The target is a pentapeptide repeat-containing protein from Actinomycetes: LLLKTSELARAKAPGRKKNPRGAALRGARLSGANLRGANLRGAYLIAADLSRADLRTADLIGADLRDANLRGADLRGAVFLTQPQLNAAHGDPKTHIPPPLTRPTHWT

The starting binder is a nanobody: EVQLQASGGGLVQAGGSLRLSCAASRSISELLNIGWYRQAPGKQRELVASISNSDVTSYPDSVKGRFAISRDNAENTVYLQMNSLKPEDTAVYYCNTITLDARGFWGQGTQVTVSS

This is the structural model for those sequences.
């Protein structure tokens, strides 16, 4: 699901926030990407392919991970990652999850 | 779209130093991650340094303590300082970025050759 047309019309947020606007990351092809320590606050990562991405210590506060592919991704040390965010995504046994989060039961 | 220009390679004796530069065509403060990779003949490309949009740096053990990545936002340039160079550091070095809209871009490589 890619929602980029509606997001491209959104007005620019105030201040110095340079985080990605949601449309740019919906369905993003980020398999294997090095995103260690990246600031992804509020990012729209709906249906993004983050398989095998290095997300260690990344800041995911408020990020939308619905249907994101996290198979094999490394989320150790991810900042402010919540259980509902993880539950909305897809992972596998190789996905590394920071404590105290638990592996969603729908992951295979 | 981001264009990346890597430069600063050359021939250097073992124990020497080189500083690589990666100039970006747009503000580097708008990039999620910038990394340096290298590829020696017959080997897979490997990450040697990266810096995030939160200034988190990362290095593999093979170069930790010898290589340092830094950025200068005013010059839109990322640097790789390579010290205590060894013949096994001989490779083509590439810079890479991931933009705020999640697109990956690679620069052209710059050859580093370390003689014994």
């Amino acid at each position: 699901l890619l929602l980029k047309t509606s997001e491209l019309a959104r007005a620019k947020a105030p201040g110095r926030k340079k985080n990605p606007r949601g449309a740019a990351l919906r369905g993003a092809r980020l398999s294997g990407a090095n995103l260690r320590g990246a600031n992804l606050r509020g990012a729209y990562l709906i249906a993004a392919d983050l398989s095998r991405a290095d997300l260690r210590t990344a800041d995911l506060i408020g990020a939308d991970l619905r249907d994101a592919n996290l198979r094999g991704a490394d989320l150790r040390g991810a900042v402010f990652l919540t259980q509902p965010q993880l539950n909305a995504a897809h992972g596998d046994p190789k996905t590394h999850i920071p404590p105290p989060l638990t592996r969603p039961t729908h992951w295979t | 779209e981001v264009q990346l220009q890597a430069s600063g390679g050359g021939l250097v004796q073992a124990g020497g130093s080189l500083r690589l530069s990666c100039a970006a065509s747009r503000s580097i403060s708008e990039l999620l991650n910038i990394g340096w990779y290298r590829q020696a003949p017959g080997k897979q490309r490997e990450l040697v340094a990266s810096i995030s949009n939160s200034d988190v740096t990362s290095y593999p053990d093979s170069v930790k303590g010898r290589f340092a990545i830094s950025r200068d936002n005013a010059e839109n340039t990322v640097y790789l300082q390579m010290n205590s160079l060894k013949p096994e550091d001989t490779a083509v070095y590439y810079c890479n970025t991931i933009t705020l809209d999640a697109r990956g871009f690679w620069g052209q490589g710059t050859q580093v050759t370390v003689s014994s």

Residues are numbered sequentially along each chain, not by an antibody convention. The site lies in the target's loops. From the binder's CDR1, Leu32 rests on target Leu40, and Asn33 hydrogen-bonds to the backbone of target Asn34. In CDR2, Ser50, Ser52, Asn53 and Ser58 hydrogen-bond to target Asn34, Gly37, Asn39 and Arg36 respectively, while Val56 covers Gly37. In CDR3, Ile98 meets target Ala33 and Ala102 meets target Leu30.

All structures and outcomes here are computed predictions about the interface, not measurements. Each design is built from, and compared with, the best so far, called the incumbent.

The first replacement, G104R in CDR3, is predicted to boost binding. The glycine makes no lasting contact, whereas arginine hydrogen-bonds to the backbone of target Arg29 and Ser31 and lies against Leu30. Its long side chain ends in hydrogen-bond donors, which probably suit exposed backbone carbonyls. This design becomes the incumbent.

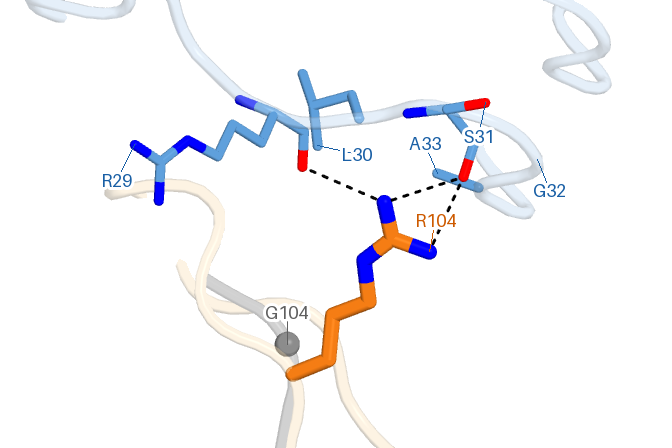
G104R beside target Arg29, Leu30 and Ser31, with the old side chain gray, the new one orange and the target blue, as in all close-ups. The close-ups each come from a single predicted structure, whose polar contacts are dashed; the discussion ignores those that don't recur across predictions.

With S52A in CDR2, the modelled interface is essentially unchanged. Alanine still sits on target Gly37 but loses serine's hydrogen bond to that backbone. Binder Ser54 now supplies one, which may explain why the hydroxyl is dispensable. The incumbent stays.

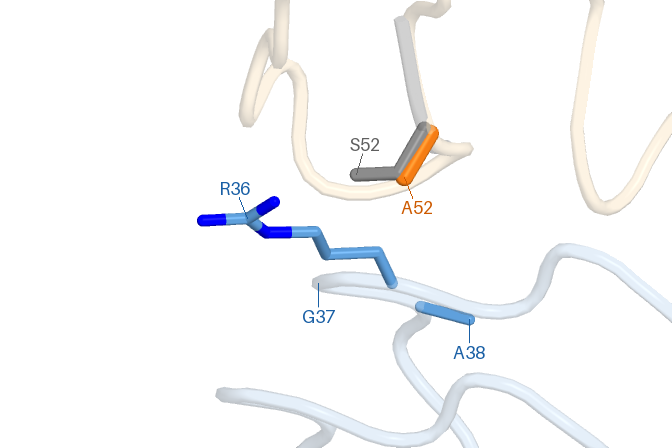
S52A beside target Arg36, Gly37 and Ala38.

Combining S52V and R104P gives a design expected to be a much weaker binder, and no reliable pose emerges. Valine adds a branch against target Gly37, and proline cannot make arginine's bonds to target Arg29 and Ser31. Either could be responsible, and both are discarded.

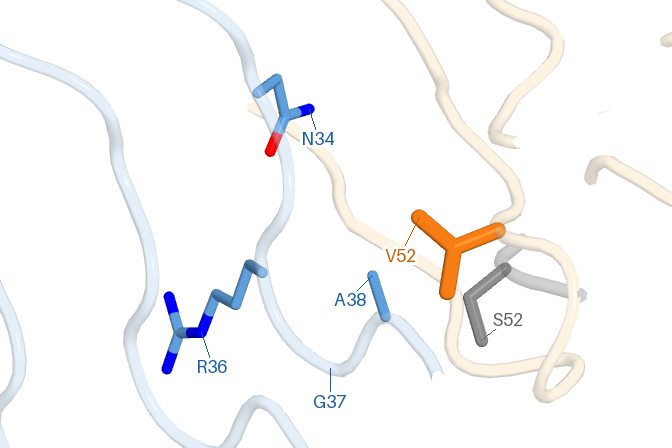
S52V near target Asn34, Arg36, Gly37 and Ala38.

S29E in CDR1 and S54N in CDR2 leave predicted binding about level. Ser29 only grazes target Lys18, and glutamate finds no steady partner despite its complementary charge. Asn54 settles against target Asn39, which serine merely brushes, without evident benefit. Neither is retained.

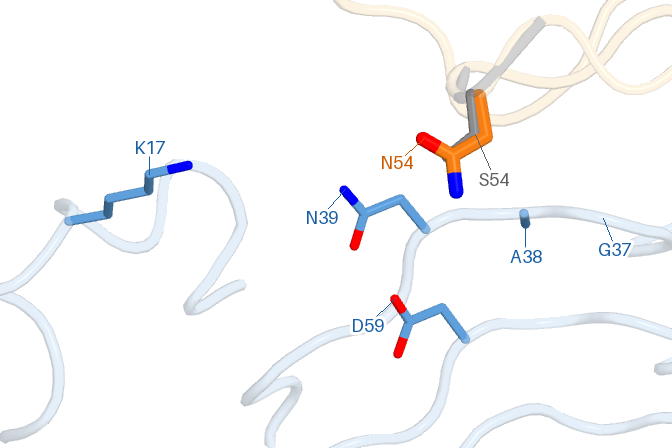
S54N near target Gly37, Ala38 and Asn39.

When E30I in CDR1 accompanies A102V in CDR3, the modelled interface deteriorates sharply. Beforehand, binder Glu30 skims target Lys18 and Ala102 rests on target Leu30; afterwards, the binder cannot be placed with confidence. The lost charge or valine's branching might be at fault, but the pair cannot be separated, and it is dropped.

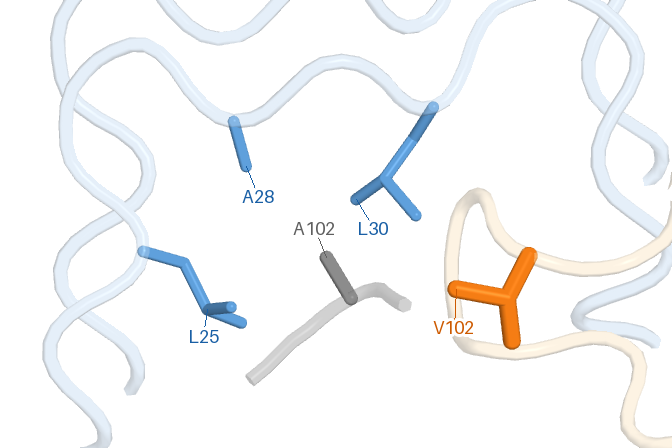
A102V laid onto the earlier pose, near target Leu25, Ala28 and Leu30.

S52D alone is predicted to diminish binding greatly. Serine's snug contact with target Gly37 gives way to an uncertain pose. Since alanine is tolerated, the missing hydroxyl is an unlikely cause. More plausibly, a larger, charged group fits poorly against the target's backbone. The incumbent keeps its serine.

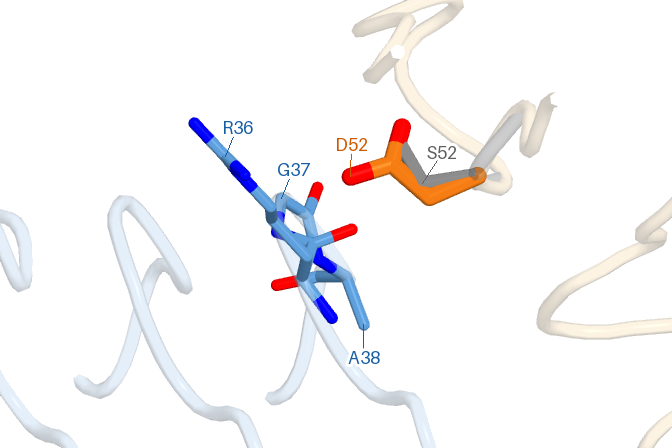
S52D laid onto the earlier pose, beside target Arg36, Gly37 and Ala38.

The pair N53D and L100I is expected to bind about as well as the incumbent. In CDR2, aspartate preserves asparagine's contact and backbone hydrogen bond with target Asn39, adding contact with Ala38 and a salt bridge to Arg21. In CDR3, residue 100 moves from target Lys18 and Pro20 to Arg21. An exposed salt bridge often barely repays the water it displaces, which may apply here. The pair is set aside.

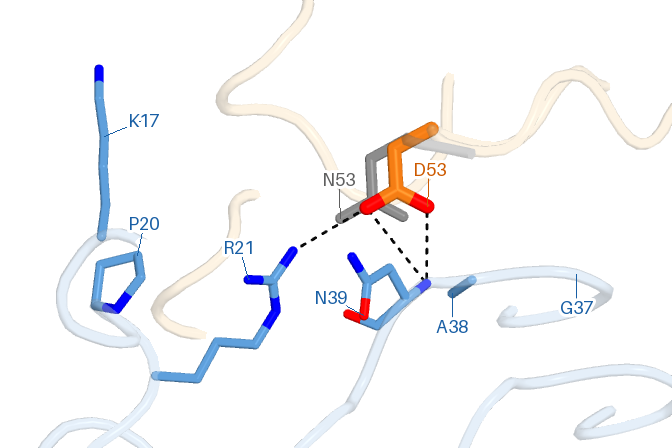
N53D with target Arg21, Ala38 and Asn39.

I98V with L100N, both in CDR3, makes little difference to the modelled interface. The shorter valine leaves target Ala33 and only brushes Leu30, Asn34 and Leu35. Asparagine gives up leucine's contact with target Lys18 and Pro20 and grazes Ala23 and Leu25. The original contacts thus seem to contribute little, and the incumbent stands.

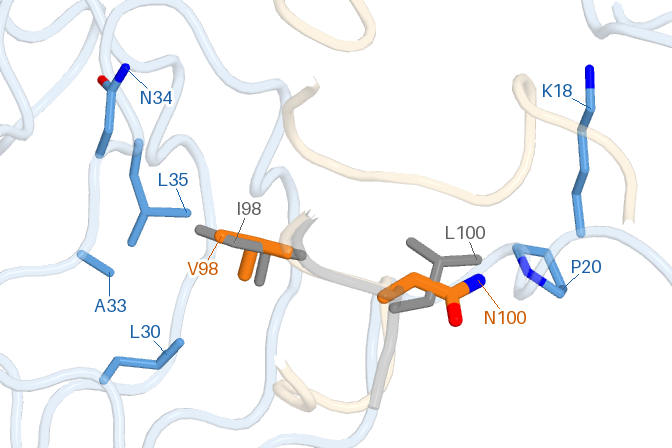
I98V and L100N near target Lys18, Pro20, Leu30, Ala33 and Leu35.

R104E yields what is expected to be a weaker binder. The bonds to target Arg29 and Ser31 disappear along with the contact on Leu30, and glutamate holds nothing steadily. A carboxylate cannot donate hydrogen bonds to carbonyls, so length alone appears insufficient. Arginine stays.

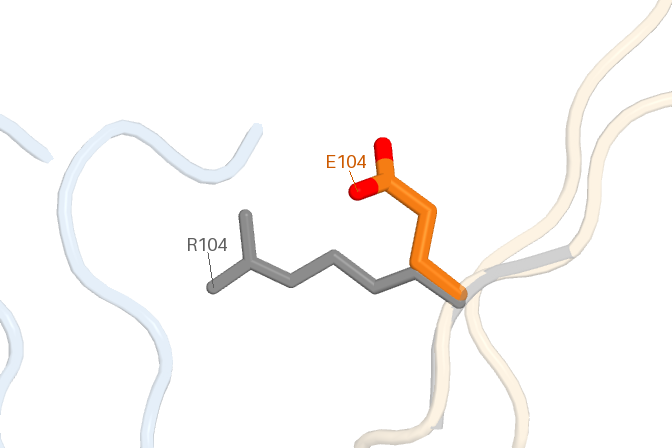
R104E with the old binder laid onto the new pose, where no target residue is near enough to draw.

Together, S54W and I98L are predicted to diminish binding severely. Tryptophan spreads over target Asn39, Arg41 and Asp59, far beyond serine's light touch, while leucine trades target Ala33 for Leu30 and Leu35. Meanwhile, binder Arg104 loses its bond to target Arg29 and its contact with Leu30. The new packing may come at the expense of that anchor, though neither replacement can be singled out. Both are rejected.

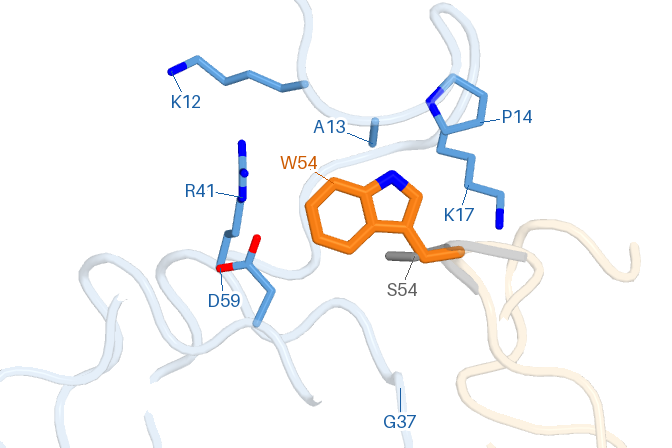
S54W near target Gly37, Arg41 and Asp59.

The modelled interface deteriorates markedly with N53Y. Asparagine lies on target Asn39 and bonds to its backbone, but with tyrosine no dependable pose is found. Aspartate, similar in size to asparagine, keeps those contacts, so the aromatic ring is probably too bulky. Asn53 remains.

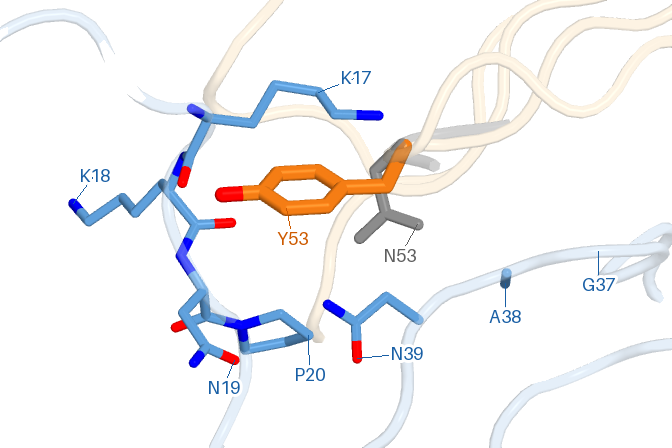
N53Y laid onto the earlier pose, near target Lys18, Pro20 and Asn39.

L100Y neither boosts nor diminishes predicted binding appreciably. Tyrosine lies against target Lys18 and Pro20 just as leucine does, so its extra surface apparently finds nothing more to grip. It is not adopted.

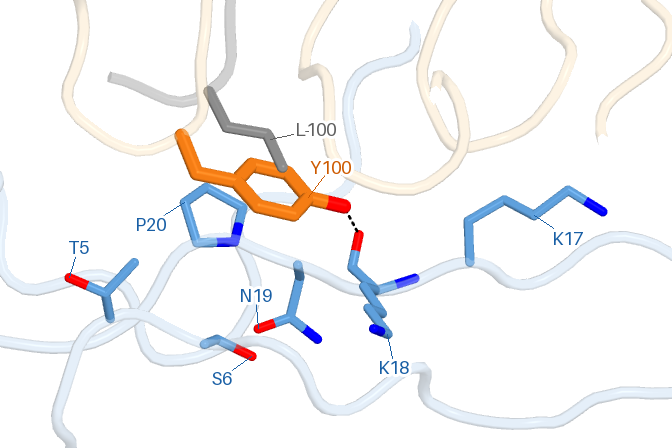
L100Y beside target Lys18, Asn19 and Pro20.

A design carrying L32F and S54W is expected to be a far weaker binder. In the incumbent, CDR1 Leu32 nestles against target Leu35 and Leu40, and Ser54 skirts target Gly37 to Asn39. With both enlarged, the pose becomes unreliable. Crowding is plausible, and Trp54 has now featured in two poor designs, though never alone. The incumbent is kept.

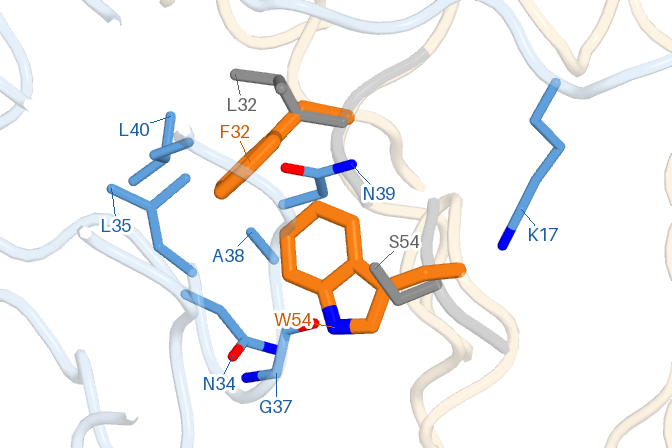
L32F and S54W laid onto the earlier pose, near target Leu35, Gly37, Asn39 and Leu40.

On its own, L100I leaves the modelled interface no better and no worse. The pose shifts, and isoleucine meets target Ala23 in place of Lys18 and Pro20. Position 100 seems to have no strongly preferred partner, and leucine stays.

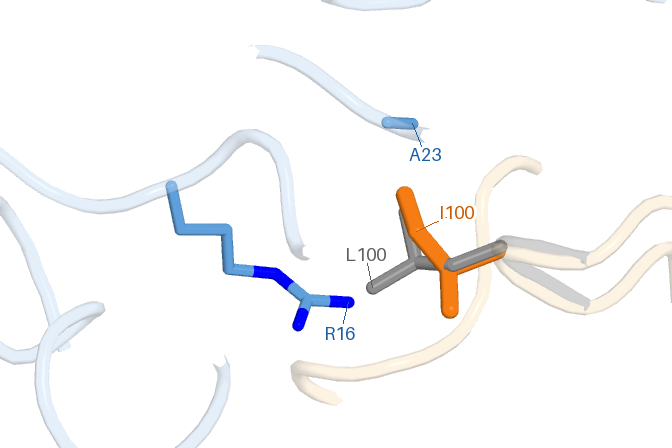
L100I near target Arg16 and Ala23, with the old binder laid onto the new pose.

S52A combined with A102L is predicted to boost binding. Where Ala102 reaches only target Leu30, leucine engages Pro14, Gly15, Ala28, Leu30 and Leu45, a largely nonpolar patch suited to an aliphatic side chain. The pose shifts, taking binder Ile98 from target Ala33 to Leu30 and Leu35. Ala52 only brushes target Arg36 to Ala38, and binder Ser54 again takes over the bond to Gly37. Because S52A alone is neutral on the same background, Leu102 probably provides the gain. Both enter the new incumbent.

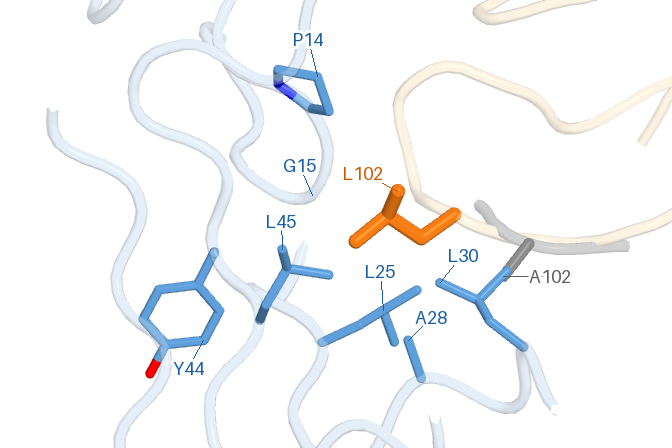
A102L among target Pro14, Gly15, Ala28, Leu30 and Leu45.

With L100E and D101G in CDR3, the modelled interface improves. In the shifted pose, residue 100 shares a backbone-to-backbone hydrogen bond with target Gly15, whether it is leucine or glutamate. Asp101 grazes target Gly15 and Leu25, and glycine only Gly15. Elsewhere, binder Asn33 gains contact with target Asn34, while Ile98 loses target Leu30. These small changes do not explain the outcome, although glycine might let the loop settle more easily. The two are carried forward together.

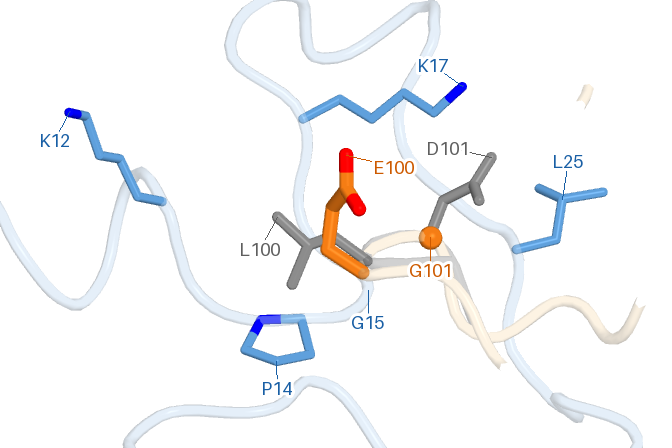
L100E and D101G near target Pro14, Gly15, Lys17 and Leu25.

L32P with S58G is predicted to diminish binding drastically. In the incumbent, Leu32 touches target Pro14 and Leu35, and Ser58 lies against target Arg36; the variant has no trustworthy pose. Proline constrains the CDR1 backbone and glycine removes a contacting side chain, so either could do harm. Neither is kept.

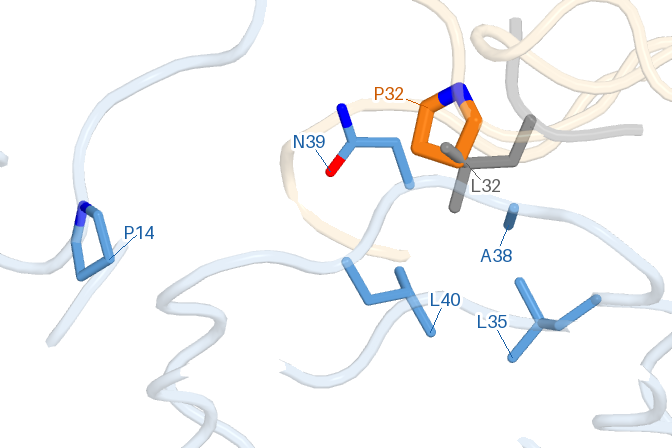
L32P near target Pro14, Leu35 and Leu40.

The best design overall carries S52A, L100E, D101G, A102L and G104R. Its interface is confidently modelled, and it is expected to be a much stronger binder than the starting nanobody: EVQLQASGGGLVQAGGSLRLSCAASRSISELLNIGWYRQAPGKQRELVASIANSDVTSYPDSVKGRFAISRDNAENTVYLQMNSLKPEDTAVYYCNTITEGLRRFWGQGTQVTVSS

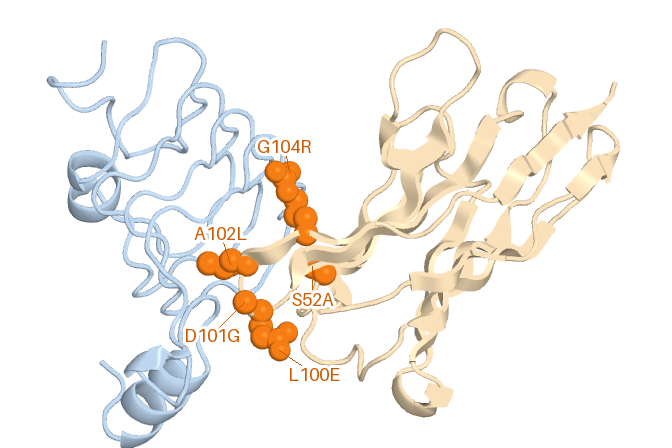
The final complex, with the target pale blue, the binder pale orange and the side chains that differ from the start as orange spheres.

For this target, the predictions favor two anchors in CDR3: arginine at 104, bonding to the backbone of target Arg29 and Ser31, and leucine at 102, covering the nonpolar patch around target Pro14, Leu30 and Leu45. Binder Leu32 and Ile98 add aliphatic contact with target Leu35. Position 100 accepts varied side chains and ultimately bonds through its backbone, with glutamate favored in combination with Gly101.

Along target Asn34 to Asn39, the predictions favor compact residues: serine or alanine at binder position 52, and asparagine or perhaps aspartate at 53. Binder Asn33, Ser50 and Ser54 supply further hydrogen bonds, and Val56 and Ser58 complete the packing. The clearest things to avoid are an acid at 52 or 104 and tyrosine at 53. Tryptophan at 54, phenylalanine or proline at 32, valine at 52 or 102 and proline at 104 also warrant caution, although each fares poorly only in the company of another replacement.